Recognition of an Hpt domain by a nanobody

A phenylalanine sits on one helix of this site, offering its aromatic ring to a binding partner. The target is an Hpt domain protein from Comamonadaceae, possibly one domain of a larger chain, and the binder is a nanobody.

Target sequence: MSQTPQPIYLSIERAMEFIGDANGVLSLLKTLQQTLSDDLPRLQELLDKGEVYAANRILHQLKGFTPVFCVDSLVELVVQVEGMSKHAEASELRTAYAQLSPQLEALRQEVLDHLSRHSAA

Starting nanobody: ELQLVESGGGLVQAGGSLTVSCAASGFTSDYVLSGWSRQAPGKERELVAAILEFLPALYADTVKGRFTISRDNAKNTLYLQMNSLKPEDTAMYYCAKNIFSDGRTPAYWGQGTQVTVSG

Co-folded model of the target and the binder:
């Protein structure tokens, strides 16, 4: 049970299509890791408080980067939830985010795992 | 036809500034990553700066604080402002753009523009 499974949400292949080199992918993943570590707890906090407009700004950012690094199913869900955040009531948005949140947390862990394997030499 | 054309490269002395541009044609508006990479003779290509549609710009550590990436969506043009240039910044600079198309995000690359920093 200690082996790292193949990533479900992170797509190194997709990132390589844009960047064209492994060091560039690693550099962007370091930034992605920091962004997810800062923003996911804040997004959850904002939604718990019913701060829909502020939550939309973070979801907007997620929509911007997931097409480069993530499989289509996660990208589509991020786009859907971001779109809802422009119009939905707080309770509806929290319900939709509950479906997205576990996938974003899994993505964060997959990025950490990838960086750990490629920084350990 | 989808094309990226870099321009604005040239010879500049150390400490100087230069702006390079990347004009995109045949592209539609997408929420994807755009960026600049560079390749010096004898070195591998490295990412310099990237701009995601909805996130702050990202920079390689070697250029952070000196380079600024920006975009003019009305002109479909990507820019890289390079300040405090050093001889080690000498390279061919390439722009790249990912677009979302049919469930994929293929990357497109330009032919590059040469930046040479003397001194």
């Amino acid at each position: 049970m200690s082996q790292t499974p193949q990533p479900i949400y992170l797509s190194i292949e997709r990132a390589m299509e844009f960047i064209g080199d492994a060091n560039g992918v690693l550099s962007l993943l370091k930034t992605l890791q920091q962004t997810l570590s800062d923003d996911l707890p804040r997004l959850q906090e904002l939604l718990d408080k019913g701060e829909v407009y502020a939550a939309n700004r973070i979801l907007h950012q997620l929509k911007g980067f997931t097409p480069v690094f993530c499989v289509d199913s996660l990208v589509e869900l991020v786009v859907q939830v971001e779109g809802m955040s422009k119009h939905a009531e707080a309770s509806e948005l929290r319900t939709a985010y509950a479906q997205l949140s576990p996938q974003l947390e899994a993505l964060r862990q997959e990025v950490l795992d990838h960086l750990s394997r490629h920084s350990a030499a | 036809e989808l094309q990226l054309v870099e321009s604005g490269g040239g010879l500049v002395q150390a400490g100087g500034s230069l702006t390079v541009s990347c004009a995109a044609s045949g592209f539609t508006s997408d929420y994807v990553l755009s960026g600049w990479s560079r390749q010096a003779p004898g070195k591998e290509r490295e990412l310099v700066a990237a701009i995601l549609e909805f996130l702050p710009a990202l920079y390689a550590d070697t250029v952070k604080g000196r380079f600024t990436i920006s975009r003019d969506n009305a002109k479909n043009t990507l820019y890289l402002q390079m300040n405090s240039l050093k001889p080690e910044d000498t390279a061919m600079y390439y722009c790249a753009k990912n677009i979302f198309s049919d469930g994929r995000t293929p990357a497109y690359w330009g032919q590059g523009t040469q930046v040479t920093v003397s001194g």

Numbering is sequential along each chain and follows no antibody scheme. The phenylalanine is target F18, which initially meets binder L33 in CDR1 and N98 in CDR3. CDR2 lies across target L28, T31, H60, Q61 and F65. All structures and binding effects here come from computation rather than measurement. Each candidate is made from, and compared with, the incumbent, the best design so far.

1. The candidate carries S34→P in CDR1, L58→Q in CDR2 and N98→R. S34 has no steady partner, L58 touches target L28 and T31, and N98 meets target F18. It ranks level with the incumbent, which stays. In a shifted pose, Q58 hydrogen-bonds to target T31 and R98 reaches target P67, but placing R98 near the equally positive target R14 may offset these gains.

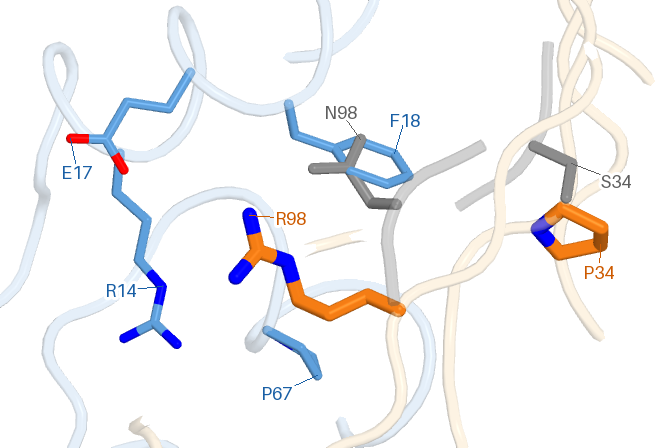
N98→R and S34→P near target R14, E17, F18 and P67, with old side chains gray, new ones orange and target residues blue. Dashes in these pictures mark polar contacts in a single prediction; only those that persist from model to model count as bonds in the text.

2. L33→I changes a neighbor of target F18, while A107→V changes a CDR3 residue that grazes target E17. Expected affinity is about the same, and neither is kept. The pose shifts, with I33 adding target V68 and V107 reaching F18, so extra nonpolar contact is apparently not enough.

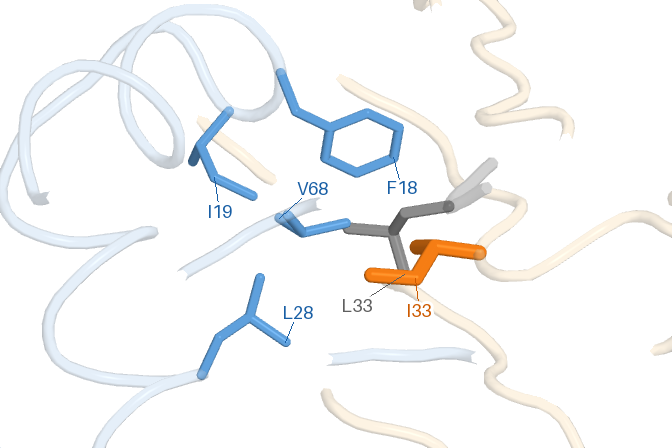
L33→I near target F18, I19, L28 and V68.

3. Both binder residues resting on target F18 are replaced, by L33→M and N98→H. The ranking holds steady, as does the incumbent. Both new side chains still meet F18, and H98 hydrogen-bonds to its backbone, perhaps only repaying the cost of displacing water.

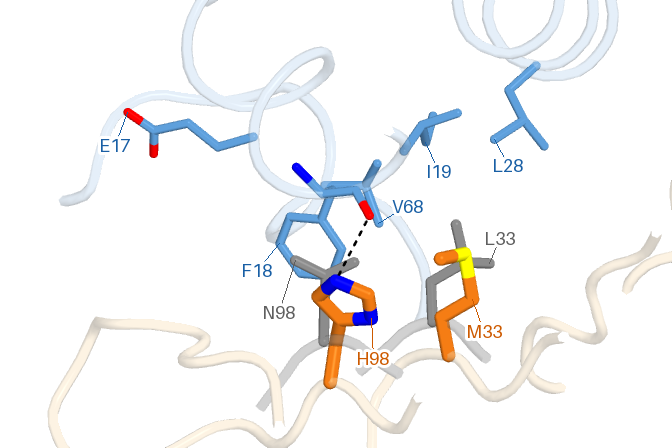
L33→M and N98→H near target E17, F18, I19, L28 and V68.

4. Y31→D removes a CDR1 ring lying against target K63, and G103→H replaces a CDR3 glycine whose backbone hydrogen-bonds to target R14. The candidate ties and is set aside. The binder moves, D31 has no lasting partner and H103 meets target E76, in what looks like an even trade.

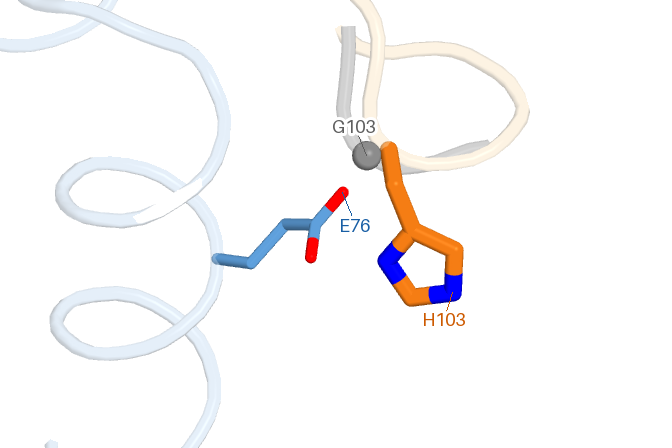
G103→H near target E76, with the old binder laid onto the new pose.

5. Next come S34→Y, L55→M and A107→S. Of the old residues, only L55 in CDR2 is well engaged, against target Q61 and F65. The set is expected to reduce affinity and is dropped. No reliable binding pose emerges, so contacts cannot show which replacement is responsible.

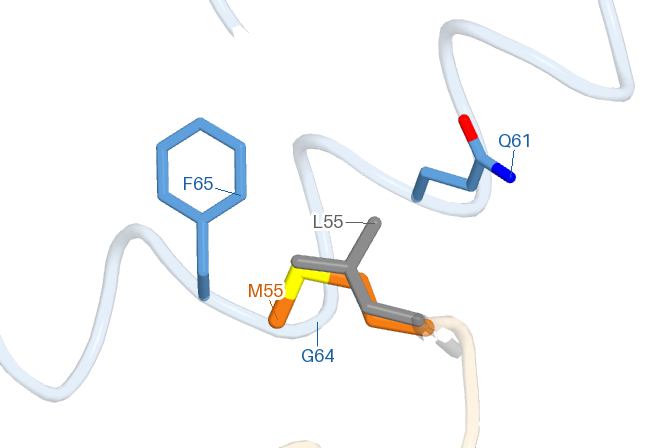
L55→M near target Q61, G64 and F65, with the variant laid onto the earlier pose.

6. L33→F alone enlarges the leucine beside target F18. Rank is essentially unchanged, and leucine stays. In a shifted pose the new ring meets target V68 instead, apparently exchanging one nonpolar contact for another.

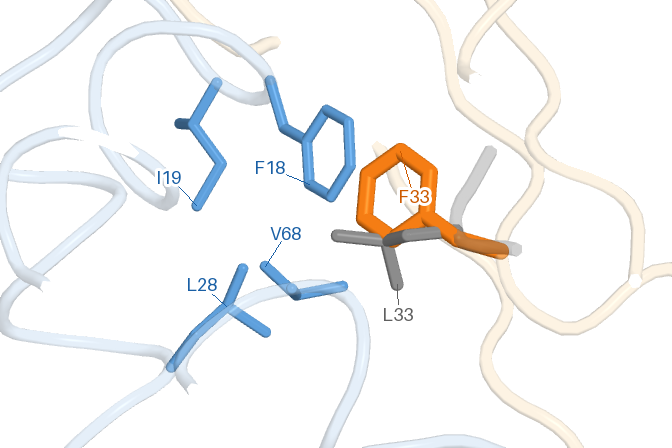
L33→F near target F18, I19, L28 and V68.

7. S34→G alters the unengaged serine, and L55→Y the leucine on target Q61 and F65. This candidate ranks alongside the incumbent without displacing it. The pose shifts, and Y55 keeps Q61 and hydrogen-bonds to target T35, which may compensate for leaving F65.

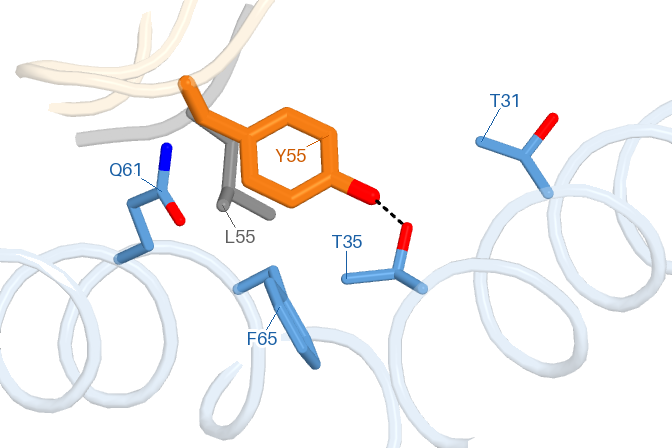
L55→Y near target T31, T35, Q61 and F65.

8. S34→T comes with L55→I and G103→A, affecting the same serine, the contact with target Q61 and F65, and the glycine bonded to target R14. The candidate ranks lower and is discarded. Its pose is uncertain. Branching near the backbone or loss of glycine's flexibility could disturb the loops, but no cause is isolated.

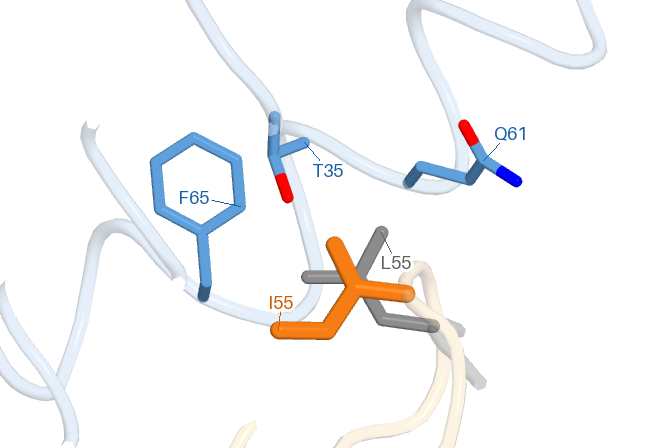
L55→I near target T35, Q61 and F65, with the variant laid onto the earlier pose.

9. S34→M is paired with T105→D, in CDR3, where threonine brushes target R14, E17 and P67. Expected affinity falls, and the incumbent stays. Again there is no dependable pose to interpret. All the candidates with tyrosine, threonine or methionine at binder position 34 share this result, hinting at limited room, although each has other replacements.

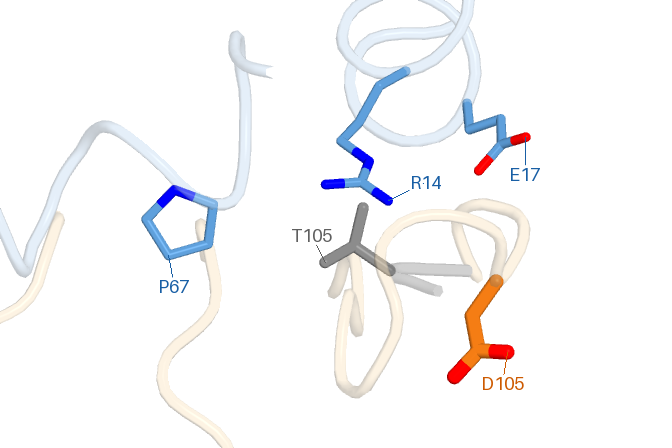
T105→D near target R14, E17 and P67, with the variant laid onto the earlier pose.

10. N98→H now appears alone, at the asparagine touching target F18. It makes no appreciable difference to rank and is not retained. The pose shifts, H98 stays on F18 and binder F100 reaches target V75. Histidine and asparagine, both polar, seem roughly equivalent here.

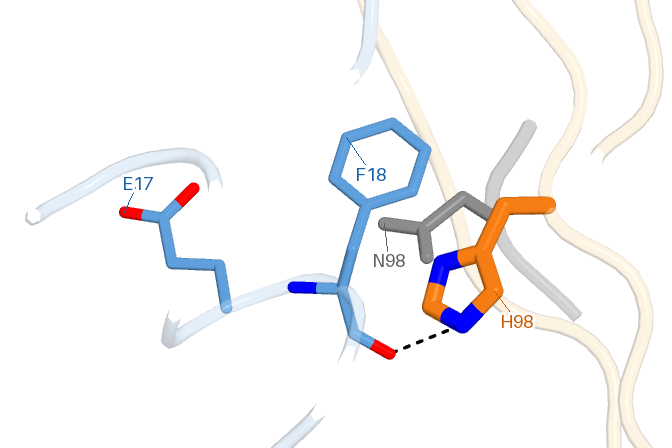
N98→H near target E17 and F18.

11. F54→T removes a CDR2 ring from target H60 and Q61, while G103→T replaces the glycine bonded to target R14. The result is a tie, leaving the incumbent in place. In a new pose, T54 hydrogen-bonds to Q61 and T103 meets target V75 and E76, suggesting that the ring is replaceable.

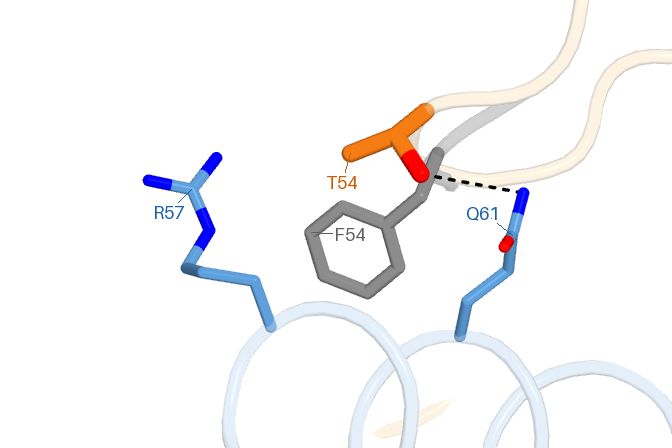
F54→T near target R57 and Q61, with the old binder laid onto the new pose.

12. N98→H, beside target F18, is combined with R104→K, at a CDR3 arginine salt-bridged to target E17. Predicted affinity hardly moves, and neither is adopted. H98 bonds to the F18 backbone, while K104 has no steady partner. The lost bridge probably contributes little, unless other contacts mask its loss.

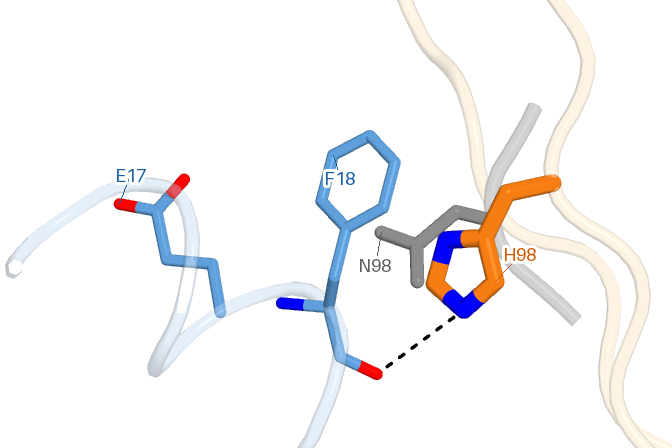
N98→H beside target E17 and F18.

13. Two CDR2 residues become serine, by E53→S and L58→S. The glutamate only grazes target G64, and the leucine covers target L28 and T31. The pair is expected to enhance affinity, and the candidate becomes the incumbent. S53 settles against G64, S58 keeps L28 while hydrogen-bonding to T31, and binder L52 gains target F69. Smaller side chains may let the loop sit closer, since Q58 also bonded to T31 without a net gain.

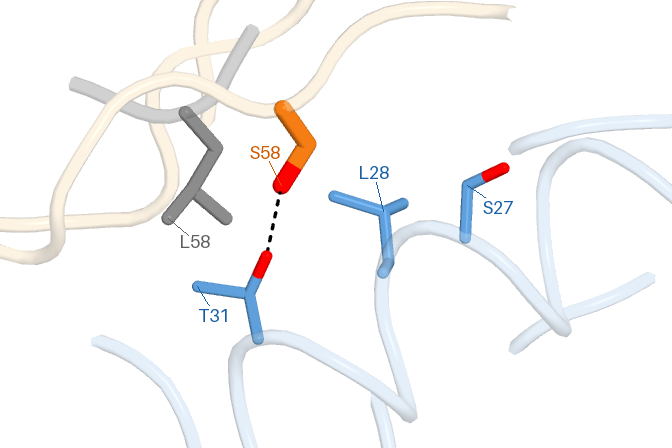
L58→S near target S27, L28 and T31.

14. F54→D and F100→Y alter two rings. In the incumbent, F54 touches target H60, and F100, in CDR3, touches target P67 and V75. The candidate ranks higher, and both replacements are carried forward. D54 merely brushes target Q61, and Y100 retains only P67, so the contacts do not explain the gain.

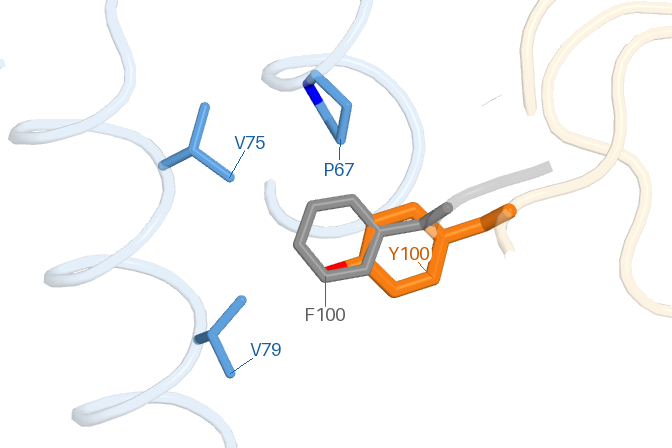
F100→Y near target P67, V75 and V79.

15. N98→I alone replaces the amide against target F18. Expected affinity rises, making this the incumbent. I98 meets the same ring, while binder L33 loses touch with it. The credit belongs to isoleucine, probably because a hydrocarbon covers the ring without burying polar atoms, as asparagine or histidine would.

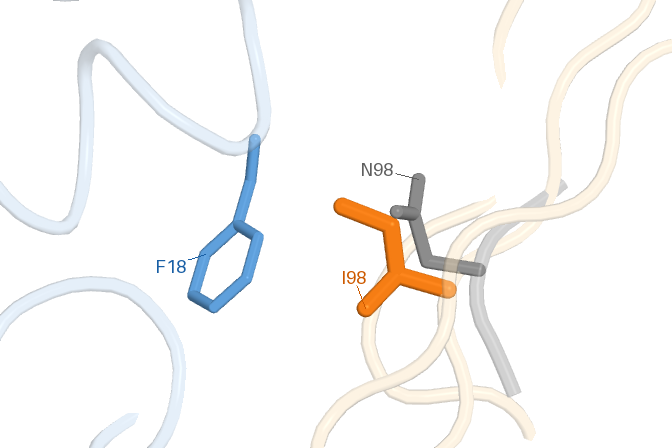
N98→I beside target F18.

16. L55→Q changes a leucine now touching target T31, T35 and Q61, and I98→Y changes the isoleucine on target F18. The candidate ranks far lower and is rejected. Q55 hydrogen-bonds to T35 and Y98 to the F18 backbone, but binder S58 loses target L28 and binder R104 approaches the like charge of target R14. The new bonds seem a poor exchange for aliphatic contact, though the two effects cannot be separated.

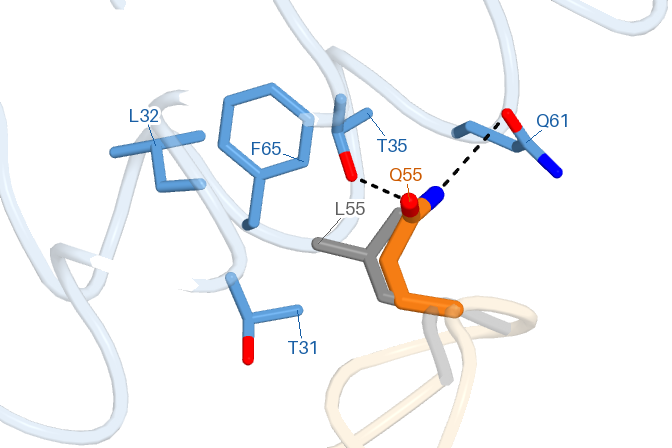
L55→Q near target T31, L32, T35, Q61 and F65.

17. S53→P, S58→V and I98→H replace, respectively, the partners of target G64, of target L28 and T31, and of target F18. Together they are expected to reduce affinity sharply, so the incumbent stands. The pose shifts, P53 only skims target Q61 and G64, and binder L52 leaves target F69. V58 meets target S27 and L28 but lacks a hydroxyl for T31, while H98 returns polar atoms to F18. The candidate plausibly undoes the gains of candidates 13 and 15.

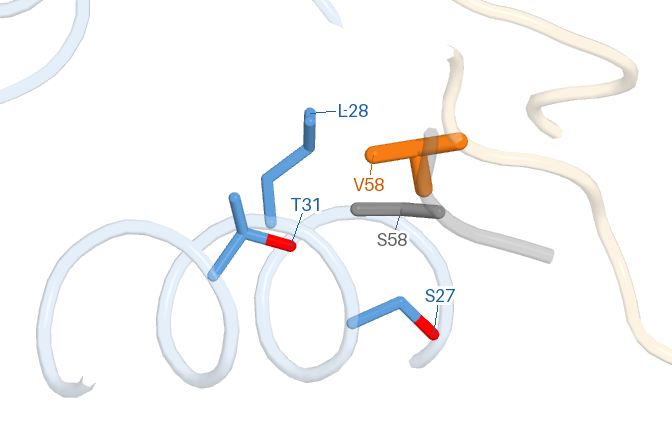
S58→V near target S27, L28 and T31.

18. The replacements are L52→V, D54→G and T105→R. L52 lies against target F65 and F69, D54 grazes target Q61, and T105 now touches target F18. This candidate ranks higher and takes over. V52 meets target L28, F65 and V68, while G54 makes only glancing contact. Binder S53 gains a backbone-to-backbone hydrogen bond with F65, and binder L55 reaches F69. R105 forms a salt bridge with target D72 and a hydrogen bond to the backbone of target P67, despite lying against positive target R14. A better-seated CDR2, the arginine's bonds or both could account for the gain.

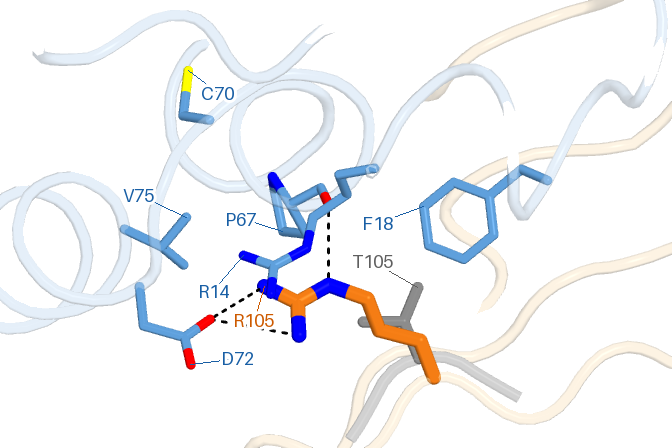
T105→R near target R14, F18, P67, C70, D72 and V75.

19. Each loop receives a replacement: S29→G, A57→P and G103→R. In the incumbent, S29 and G103 have no steady partners, and A57 brushes target T31. The combination is expected to enhance affinity and is kept. R103 rests against target D72 and forms a salt bridge with target E76, while G29 and P57 add no contacts. Charge pairing is the likeliest reason, although altered loop flexibility may contribute.

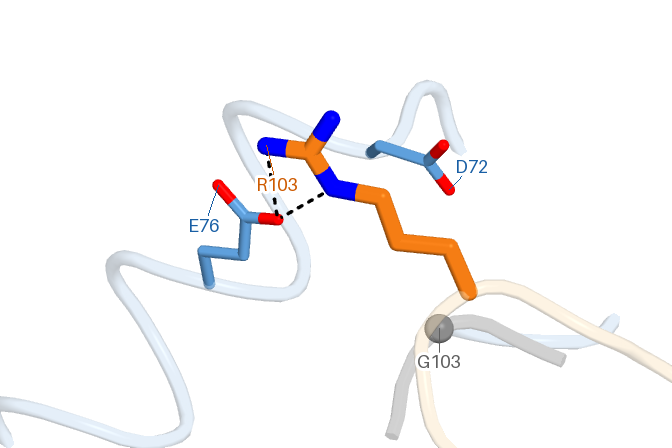
G103→R near target D72 and E76.

Candidate 19 is the best overall, ranking far above the start with a confidently predicted interface. It carries S29→G, L52→V, E53→S, F54→G, A57→P, L58→S, N98→I, F100→Y, G103→R and T105→R.

Final nanobody: ELQLVESGGGLVQAGGSLTVSCAASGFTGDYVLSGWSRQAPGKERELVAAIVSGLPPSYADTVKGRFTISRDNAKNTLYLQMNSLKPEDTAMYYCAKIIYSDRRRPAYWGQGTQVTVSG

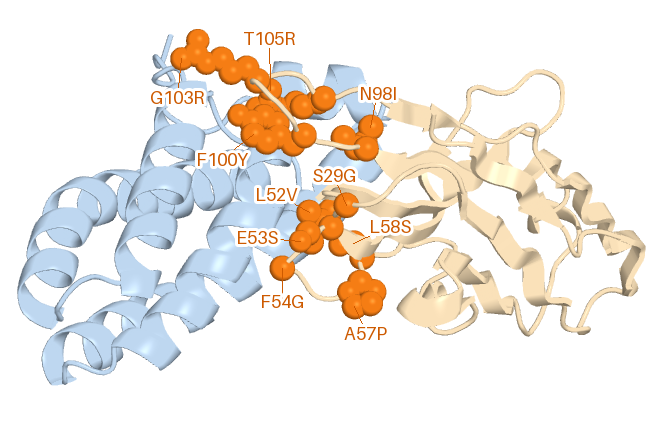
The final complex, with the target pale blue, the binder pale orange and side chains that differ from the start as orange spheres.

Against this target, the predictions favor a nonpolar center bordered by complementary charges. Target F18 is best served by an aliphatic residue at binder position 98, where isoleucine gives the only gain traced to a single replacement. In CDR2, V52 and L55 cover target F65, V68 and F69. Small residues are favored around them, with serine at 53 against target G64, glycine at 54, and serine at 58 bonding to target T31. Binder V32 and Y100 meet target P67, and framework L47 covers target I19, G24 and L28. At the border, arginines at 103 and 105 pair with target E76 and D72, and framework D61 with target K30.

The predictions disfavor exchanging binder L55 and I98 for more polar residues, and they disfavor combinations containing proline at 53, valine at 58, aspartate at 105 or a larger residue at 34, although all these cautions rest on grouped replacements. An added hydrogen bond is not enough by itself, and the favored designs make theirs while keeping the nonpolar center covered.